Mutating an antibody against an SCP2 sterol-binding domain

The target is an SCP2 sterol-binding domain-containing protein from a Candidatus Dormibacteraeota bacterium.

Target sequence: MATAAELFGDLQERLRSEPERTRGVTATYQFVLTGEGGGEWLLEAADGTATVREGRVESPQVTVTMTADDYIGMASGQLSGQDLFFAGRMRVVGDQFLAMKLGEMTR

Starting antibody Fv, numbered sequentially along each chain: VH: EVQLVESGGGLVQPGGSLRLSCAASGFTFSDSQMHWVRQAPGKGLEWVASIYPYGGFTYYADSVKGRFTISADTSKNTAYLQMNSLRAEDTAVYYCARENILKPDHFGFAYWGQGTLVTVSS VL: DIQMTQSPSSLSASVGDRVTITCRASQSVYNELAWYQQKPGKAPKLLIYSASNLQSGVPSRFSGSRSGTDFTLTISSLQPEDFATYYCQQSYESPRTFGEGTKVEIK

Here is the predicted structure of the unmutated complex.
Amino acid sequence: MATAAELFGDLQERLRSEPERTRGVTATYQFVLTGEGGGEWLLEAADGTATVREGRVESPQVTVTMTADDYIGMASGQLSGQDLFFAGRMRVVGDQFLAMKLGEMTR
Amino acid sequence: EVQLVESGGGLVQPGGSLRLSCAASGFTFSDSQMHWVRQAPGKGLEWVASIYPYGGFTYYADSVKGRFTISADTSKNTAYLQMNSLRAEDTAVYYCARENILKPDHFGFAYWGQGTLVTVSS
Amino acid sequence: DIQMTQSPSSLSASVGDRVTITCRASQSVYNELAWYQQKPGKAPKLLIYSASNLQSGVPSRFSGSRSGTDFTLTISSLQPEDFATYYCQQSYESPRTFGEGTKVEIK
């Protein structure tokens, strides 16, 4: 099965190859994956470009927290991000408009 | 310092309504998920509802869905629990509690209010 | 809903005894479990967060551990002030759920 690190790498390549996904978005998104295989990742969007890397910053505009297993399920298409959010398994903190843009950007 | 103070409890007849308040101080309200937890006399703890004050998204226990509404006023650092169609089994001490969501790997409610008693009795 | 099955429901022990309380989740909750202490007429007090981390200000005689869906709270040397009821609580999904409690009585 893909690891979280591999799936974040795939996300970076998708955002690089489809620059329209970050059009009009300038924001820092902090991902915190808990449990086995977890870690911390940053998505830094800058209006048509984005970088995805391991790391943590003090003041991201949005923080997404979930288990690594749930992230892998979501990123692989096995779990709905909306279902995870409504179940309380995906926690989203920060600017809610930018959080909505994250969902659109990563679809 | 972090403080949570509940108010609004009292005696009410079945079918009645009450509104509980949880006044918060000493922390950034938008950095929290706020919770209501109740405890019937001599019984254990039961989670009731939660809200993210920024954005307003809410969660409810099945036992209160459709009857209770959690809300927040970020300008007043206050969370509320509107309780309608009250039943005898809603009799409990109601606590509010804070979860700091900027510490995403700290799972637990570190701060609790003193509780407010709701008695539903004819 | 995730059921938290806590045992025993009550116990009596002497000062100095090692006390162990267990909590089993009906499905994986990862490390998203807390332990609380509650004394009569008082609000609950957080002892252990994230399954095994000691909350600030809590004596080091308290510890938590996890094995799969089984969680244990241990008091290494029971003190007179540890007379209380103890609860576990999962935070993995909504509704958040508590164990039924364990009342600890000092002989």

Nothing here has been measured; every structure and every outcome is a computed prediction.

Take heavy glycine 55 to threonine with light tyrosine 30 to threonine: gain, loss, or wash? A large predicted loss, so the starting antibody remains the working design. Light Tyr30 lies against target Thr67 and Asp69 and hydrogen bonds to the latter, while heavy Gly55 only grazes target Gln96. The mutant cannot be placed reliably on the target. Threonine may be too short to stand in for the tyrosine, but either mutation could be responsible.

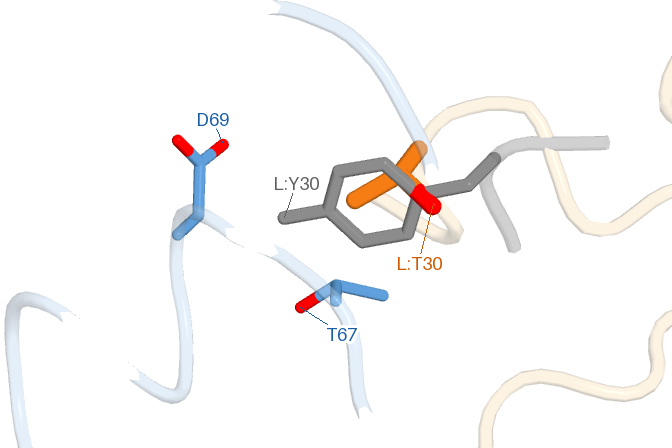
Light tyrosine 30 to threonine beside target Thr67 and Asp69, with the old side chain gray, the new one orange and the target residues blue. Each close-up shows one of several predicted models, with close polar atoms joined by dashes; a bond that most other predictions lack is treated as absent in the text.

Would heavy phenylalanine 57 to asparagine and heavy proline 104 to valine hurt how this antibody sticks? Yes, they are predicted to hurt. Heavy Asn57 still meets target Phe85, though a small amide probably suits that ring less well than another ring does. Heavy Val104 keeps the proline's contact with target Val32 but lets go of target Thr65.

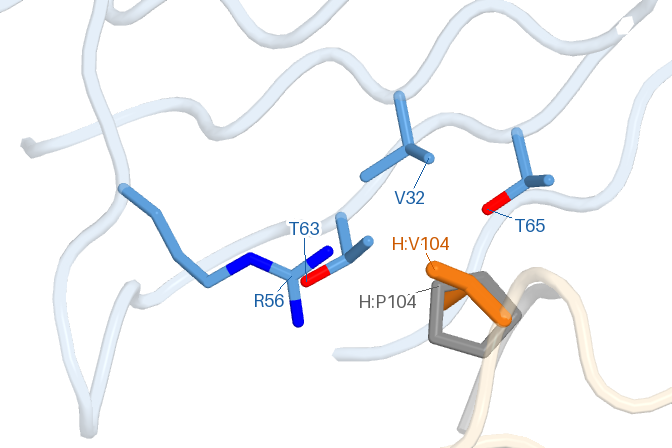
Heavy proline 104 to valine near target Val32, Arg56, Thr63 and Thr65.

Should we expect heavy leucine 102 to proline and heavy phenylalanine 109 to methionine to boost binding? No, expect a decline. Heavy Leu102 just brushes target Arg56, whereas the proline rests against target Thr63; neither residue at heavy 109 makes a lasting target contact. Light Glu93 gains a salt bridge to target Arg89, but heavy Ile101 loses target Val93 and heavy Pro104 loses target Thr65. Either mutation may reshape the loop at its neighbors' expense.

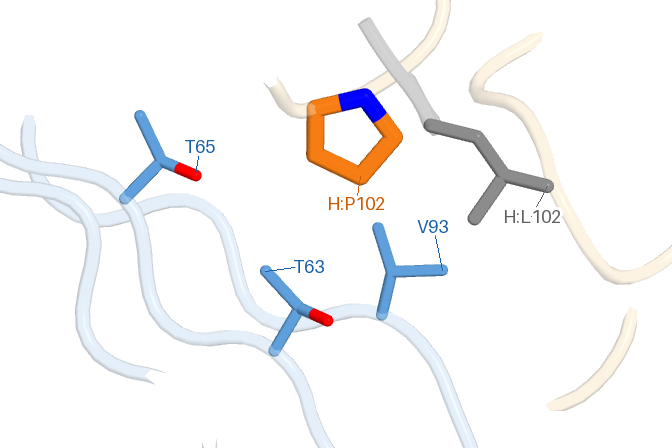
Heavy leucine 102 to proline near target Thr63, Thr65 and Val93.

Does changing light tyrosine 92 to phenylalanine, light serine 94 to alanine and light arginine 96 to leucine cost us anything? Yes, predicted binding falls sharply, and no dependable complex emerges. Light Tyr92 sits against target Thr67, Asp70 and Arg89, hydrogen bonding to the charged pair, and phenylalanine lacks its hydroxyl. Light Ser94 bonds to target Ala87 through its backbone, as alanine could too. Removing light Arg96 from beside the like-charged target Arg91 sounds helpful, yet does not rescue this combination.

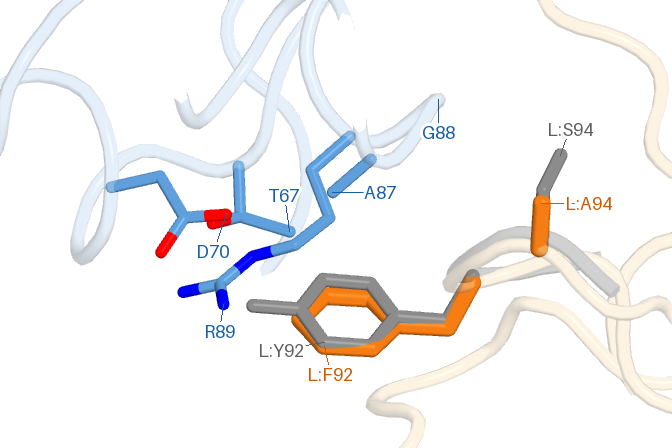
Light tyrosine 92 to phenylalanine and serine 94 to alanine, overlaid on the earlier pose by target Asp70, Ala87 and Arg89.

If we introduce heavy tyrosine 52 to phenylalanine and light tyrosine 92 to arginine, should the antibody improve? No, expect a steep decline. Heavy Tyr52 has only a glancing contact with target Arg91, so suspicion falls more on light 92, where a positive charge replaces a ring bonded to target Arg89. Repulsion is only a guess, since the mutant's placement is uncertain.

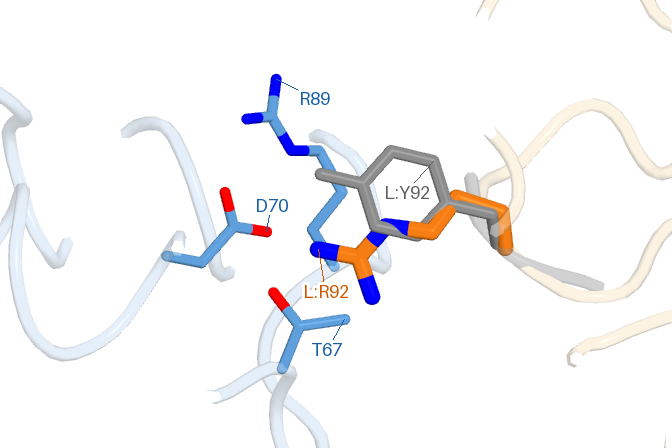
Light tyrosine 92 to arginine, overlaid on the earlier pose by target Thr67, Asp70 and Arg89.

Does a mutant with heavy glycine 55 to serine, light glutamate 93 to valine and light serine 94 to leucine outperform the working design? Yes, it is predicted to bind better, and it becomes the working design. Heavy Ser55 settles against target Gln96, which glycine hardly reached. Light Val93 keeps the contact with target Arg89 and adds target Ala87. Light Leu94 retains the backbone hydrogen bond to target Ala87 and now also nestles against that residue and target Gly88.

Elsewhere, heavy Tyr52 meets target Phe85 and light Arg96 bonds to the backbone of target Gly88, a residue heavy Tyr59 no longer touches. Nonpolar side chains plausibly suit this patch of small target residues, though no single mutation can claim the gain.

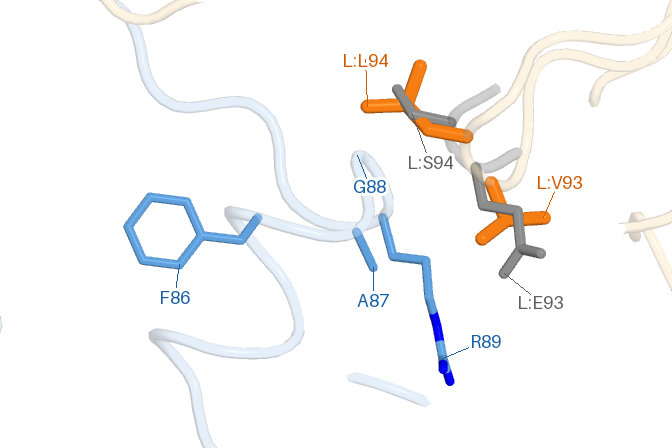
Light serine 94 to leucine and glutamate 93 to valine beside target Phe86, Ala87, Gly88 and Arg89.

Now heavy isoleucine 101 to tyrosine, light valine 93 to tryptophan and light leucine 94 to aspartate: gain, loss, or wash? A large computed loss, with no trustworthy binding geometry. Heavy Ile101 fits against target Arg91 and Val93, while the light pair covers target Ala87 through Arg89. Big rings may crowd these sites, and aspartate brings a charge where leucine offered a nonpolar surface.

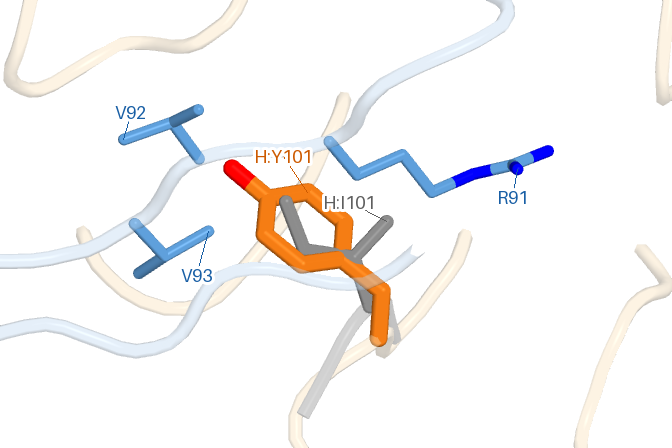
Heavy isoleucine 101 to tyrosine, overlaid on the earlier pose by target Arg91, Val92 and Val93.

Would heavy serine 30 to alanine, heavy tyrosine 54 to aspartate and heavy phenylalanine 107 to arginine hurt? Yes, they are predicted to hurt badly, leaving the new contacts unknown. Heavy Ser30 has no consistent target partner, but heavy Tyr54 leans on target Gly94, and heavy Phe107 on target Thr34 and Arg91. Both rings give way to charges, and the new arginine may repel target Arg91.

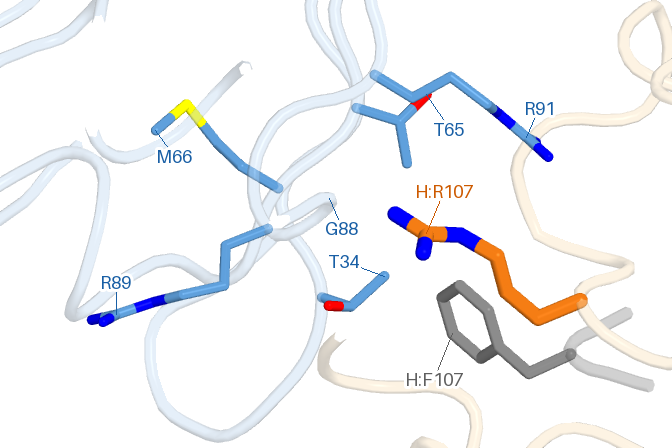
Heavy phenylalanine 107 to arginine near target Thr34, Thr65 and Arg91.

Should we expect a boost from heavy phenylalanine 107 to tryptophan, light tyrosine 30 to phenylalanine and light arginine 96 to serine? No, expect a severe drop. The complex is too uncertain to read, so we reason from the old contacts. Light Tyr30 hydrogen bonds to target Asp69 and light Arg96 to the backbone of target Gly88, and their replacements probably cannot. Tryptophan may also fit poorly between target Thr34 and Arg91.

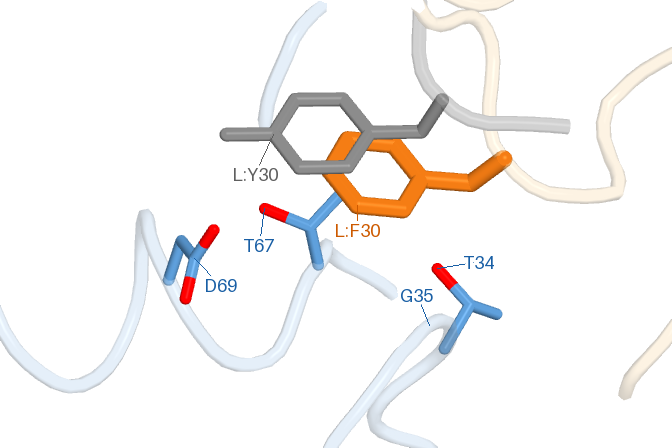
Light tyrosine 30 to phenylalanine near target Thr67 and Asp69.

Do heavy tyrosine 59 to valine and light tyrosine 92 to asparagine cost us anything? Yes, a great deal of predicted binding, along with any clear placement. Heavy Tyr59 bonds to the backbone of target Phe85 and touches target Phe86, while light Tyr92 spans target Thr67, Asp70 and Arg89. The shorter replacements likely fall short of those partners.

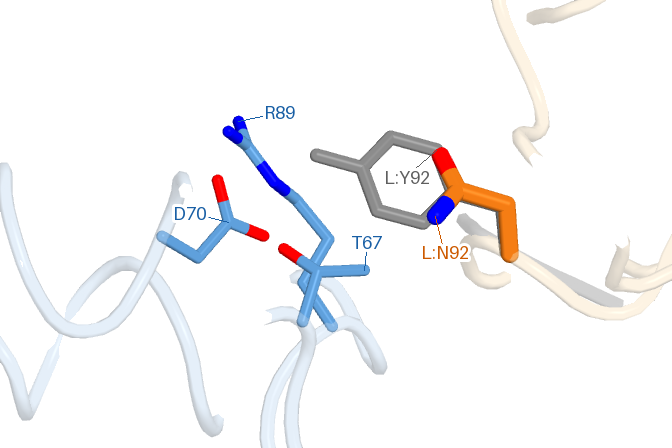
Light tyrosine 92 to asparagine, overlaid on the earlier pose by target Thr67, Asp70 and Arg89.

If we introduce heavy tyrosine 52 to phenylalanine, heavy leucine 102 to phenylalanine and light leucine 94 to glutamine, should binding improve? No, expect it to be far weaker. In the working design, heavy Tyr52 contacts target Phe85, heavy Leu102 target Val93, and light Leu94 target Ala87 and Gly88. These contacts do not readily explain so large a drop, and the mutant offers no reliable structure to consult.

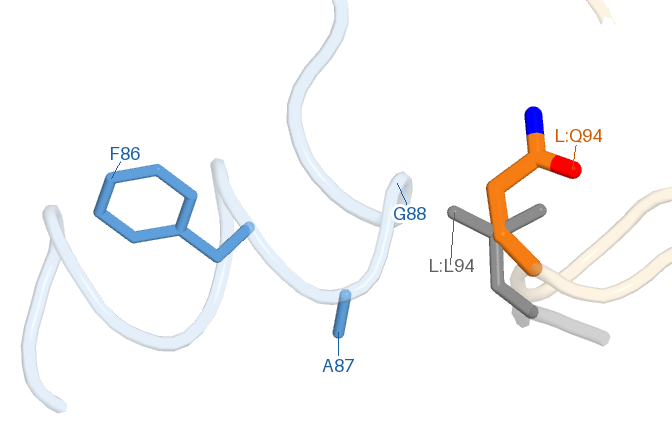
Light leucine 94 to glutamine beside target Phe86, Ala87 and Gly88.

Does a mutant with heavy serine 55 to proline and light tyrosine 92 to tryptophan outperform the working design? No, it is predicted to fall far behind, with its position on the target unresolved. Proline may strain the loop where heavy Ser55 meets target Gln96. Tryptophan is aromatic, but probably cannot reproduce the hydrogen bonds from light Tyr92 to target Asp70 and Arg89.

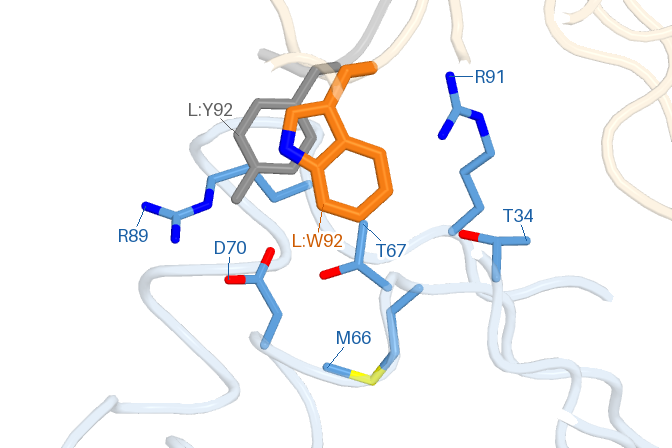
Light tyrosine 92 to tryptophan, overlaid on the earlier pose by target Thr67, Asp70 and Arg89.

What about heavy serine 55 to tyrosine, heavy phenylalanine 107 to leucine and light tyrosine 30 to valine: gain, loss, or wash? A major predicted loss, without a convincing complex. The mutant adds bulk beside target Gln96 while removing the heavy ring from target Thr34 and Arg91 and the light ring from target Thr67 and Asp69. Crowding in one place and gaps in others could each contribute.

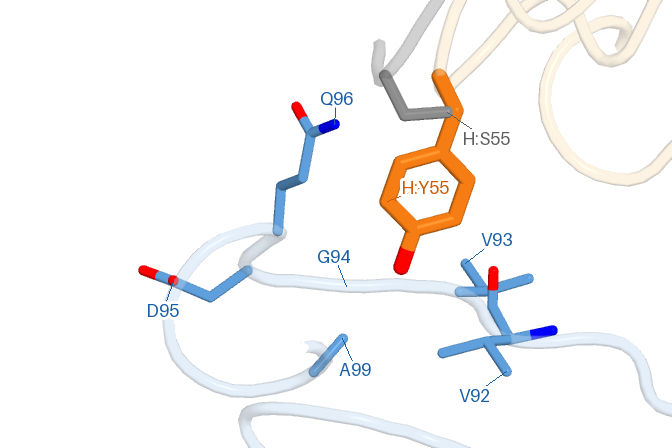
Heavy serine 55 to tyrosine near target Gly94, Asp95 and Gln96.

Would heavy leucine 102 to aspartate and heavy proline 104 to tyrosine hurt? No, they are actually predicted to help, and both join the working design. Heavy Pro104 touches target Val32 and Arg56. The tyrosine keeps these, extends across target Gln30, Pro60 and Thr63, and hydrogen bonds to target Gln30 and the backbone of target Val57. Heavy Asp31 also gains backbone hydrogen bonds to target Gly94 and Gln96.

In exchange, heavy Asp102 only skims target Val93, where leucine sat snugly, and heavy Ile101 loses that residue too. A ring with a polar tip seems well matched to the mixed surface around target Val32, making the tyrosine the likelier contributor, although it is not tested alone.

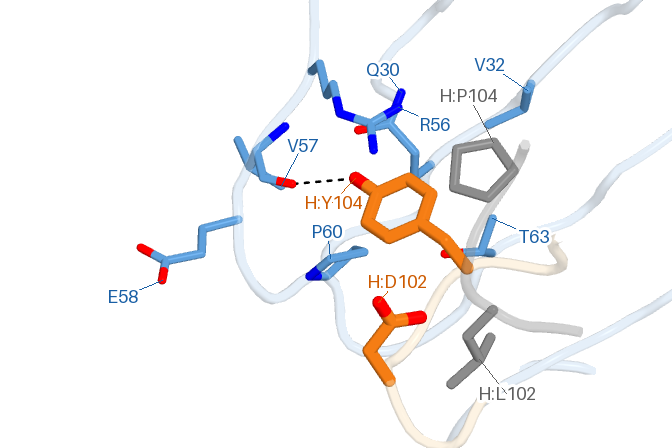
Heavy proline 104 to tyrosine and leucine 102 to aspartate near target Gln30, Val32, Arg56 and Val57, with the earlier antibody overlaid on the mutant's pose.

Should we expect heavy serine 30 to tyrosine and heavy phenylalanine 107 to tryptophan to boost binding? No, expect a large decline. Heavy Trp107 keeps target Thr65 and Arg91 but loses target Thr34. Heavy Tyr30 grazes target Gly94, where serine also brushed target Gln96. The antibody shifts, heavy Asp31 loses its close fit to target Gly94 and its bond to target Gln96, and heavy Ser32 leaves target Val93. The added bulk may lever these neighbors away.

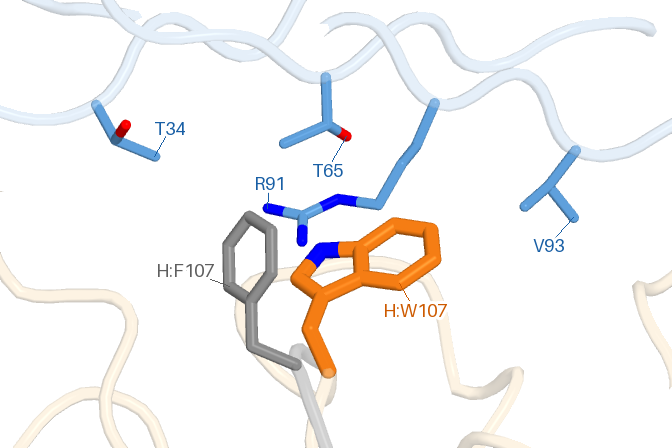
Heavy phenylalanine 107 to tryptophan near target Thr34, Thr65, Arg91 and Val93.

Does changing heavy lysine 103 to tyrosine, heavy tyrosine 104 to proline and light tyrosine 92 to phenylalanine cost anything? Yes, computed binding collapses, and the arrangement becomes uncertain. Heavy Lys103 lies along target Pro60 and Gly94, with a backbone bond to target Thr63. Besides replacing it, the mutant presumably gives up heavy Tyr104's reach to target Gln30 and Val57, and light Tyr92's bonds to target Asp70 and Arg89.

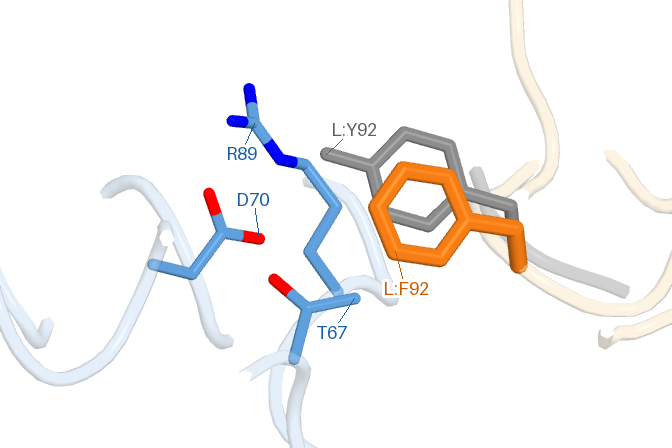
Light tyrosine 92 to phenylalanine, overlaid on the earlier pose by target Thr67, Asp70 and Arg89.

If we introduce heavy aspartate 31 to serine, light tyrosine 92 to phenylalanine and light leucine 94 to valine, should the antibody improve? No, expect much weaker binding, with no well-defined complex. Heavy Asp31 and light Leu94 bond through their backbones to target Gly94 and Ala87 respectively, which their replacements could in principle preserve. The missing hydroxyl at light 92 is therefore a plausible, though unproven, cause.

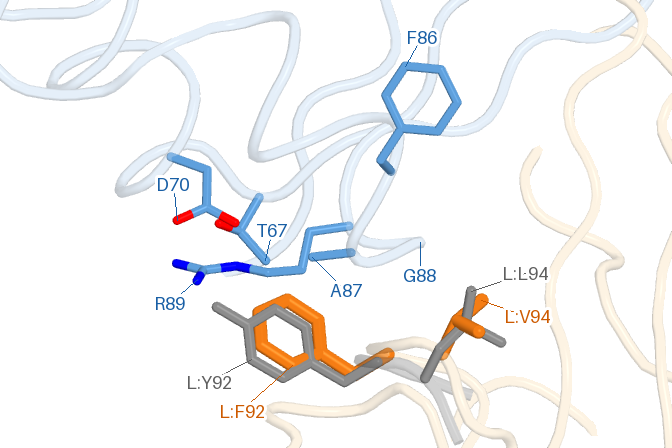
Light tyrosine 92 to phenylalanine and leucine 94 to valine, overlaid on the earlier pose by target Asp70, Ala87 and Arg89.

Does a mutant with heavy phenylalanine 57 to tryptophan, light tyrosine 92 to lysine and light arginine 96 to aspartate outperform the working design? No, it is predicted to do far worse, and cannot be positioned with confidence. Tryptophan may disturb heavy Phe57's fit against target Phe85 and Phe86, and lysine may repel target Arg89. Aspartate could attract target Arg91, but likely forfeits light Arg96's bond to target Gly88.

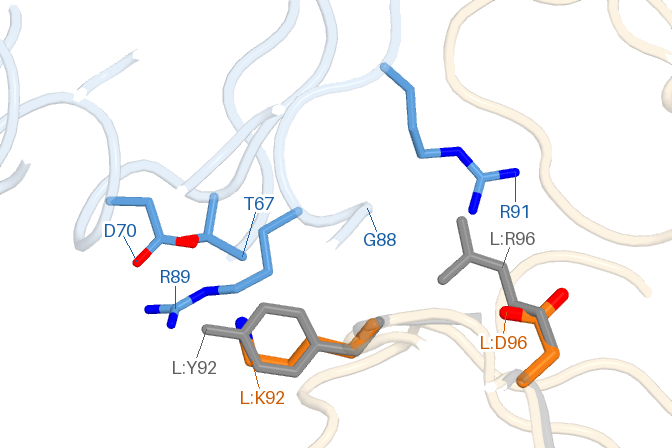
Light tyrosine 92 to lysine and arginine 96 to aspartate, overlaid on the earlier pose by target Asp70, Gly88, Arg89 and Arg91.

The best design overall thus carries heavy glycine 55 to serine, leucine 102 to aspartate and proline 104 to tyrosine, with light glutamate 93 to valine and serine 94 to leucine. It is predicted to bind far better than the start, through a confidently modelled interface.

Final sequence: VH: EVQLVESGGGLVQPGGSLRLSCAASGFTFSDSQMHWVRQAPGKGLEWVASIYPYSGFTYYADSVKGRFTISADTSKNTAYLQMNSLRAEDTAVYYCARENIDKYDHFGFAYWGQGTLVTVSS VL: DIQMTQSPSSLSASVGDRVTITCRASQSVYNELAWYQQKPGKAPKLLIYSASNLQSGVPSRFSGSRSGTDFTLTISSLQPEDFATYYCQQSYVLPRTFGEGTKVEIK

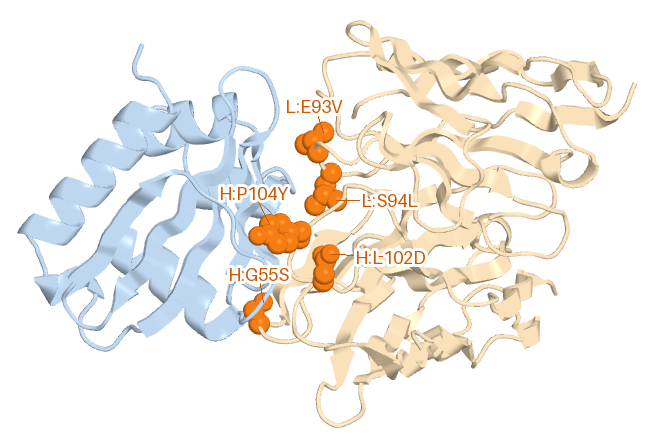
The whole final complex, with the target pale blue, the antibody pale orange and side chains that differ from the start as orange spheres.

So what does this target want? On the heavy chain, the predictions favor tyrosine at 104, reaching across target Gln30 and Val32, and phenylalanine at 107 against target Thr34, Thr65 and Arg91. Acidic heavy Glu99 and Asp105 form salt bridges with that same arginine. Aromatic heavy Tyr52, Phe57 and Tyr59 gather around target Phe85 and Phe86, while heavy Tyr54 meets target Gln96 and Phe97 and the backbone of heavy Asp31 holds target Gly94.

On the light chain, the predictions favor tyrosines at 30 and 92, hydrogen bonding to target Asp69, Asp70 and Arg89. They also favor nonpolar valine at 93 and leucine at 94 over target Ala87, and keeping arginine at 96 despite the like charge nearby.

They argue against replacing light Tyr30, light Tyr92 or heavy Phe107, even with another aromatic residue, and against anything but glycine or serine among the residues tried at heavy 55. Because every mutant combines several mutations, these preferences are inferences from recurring patterns in the predictions.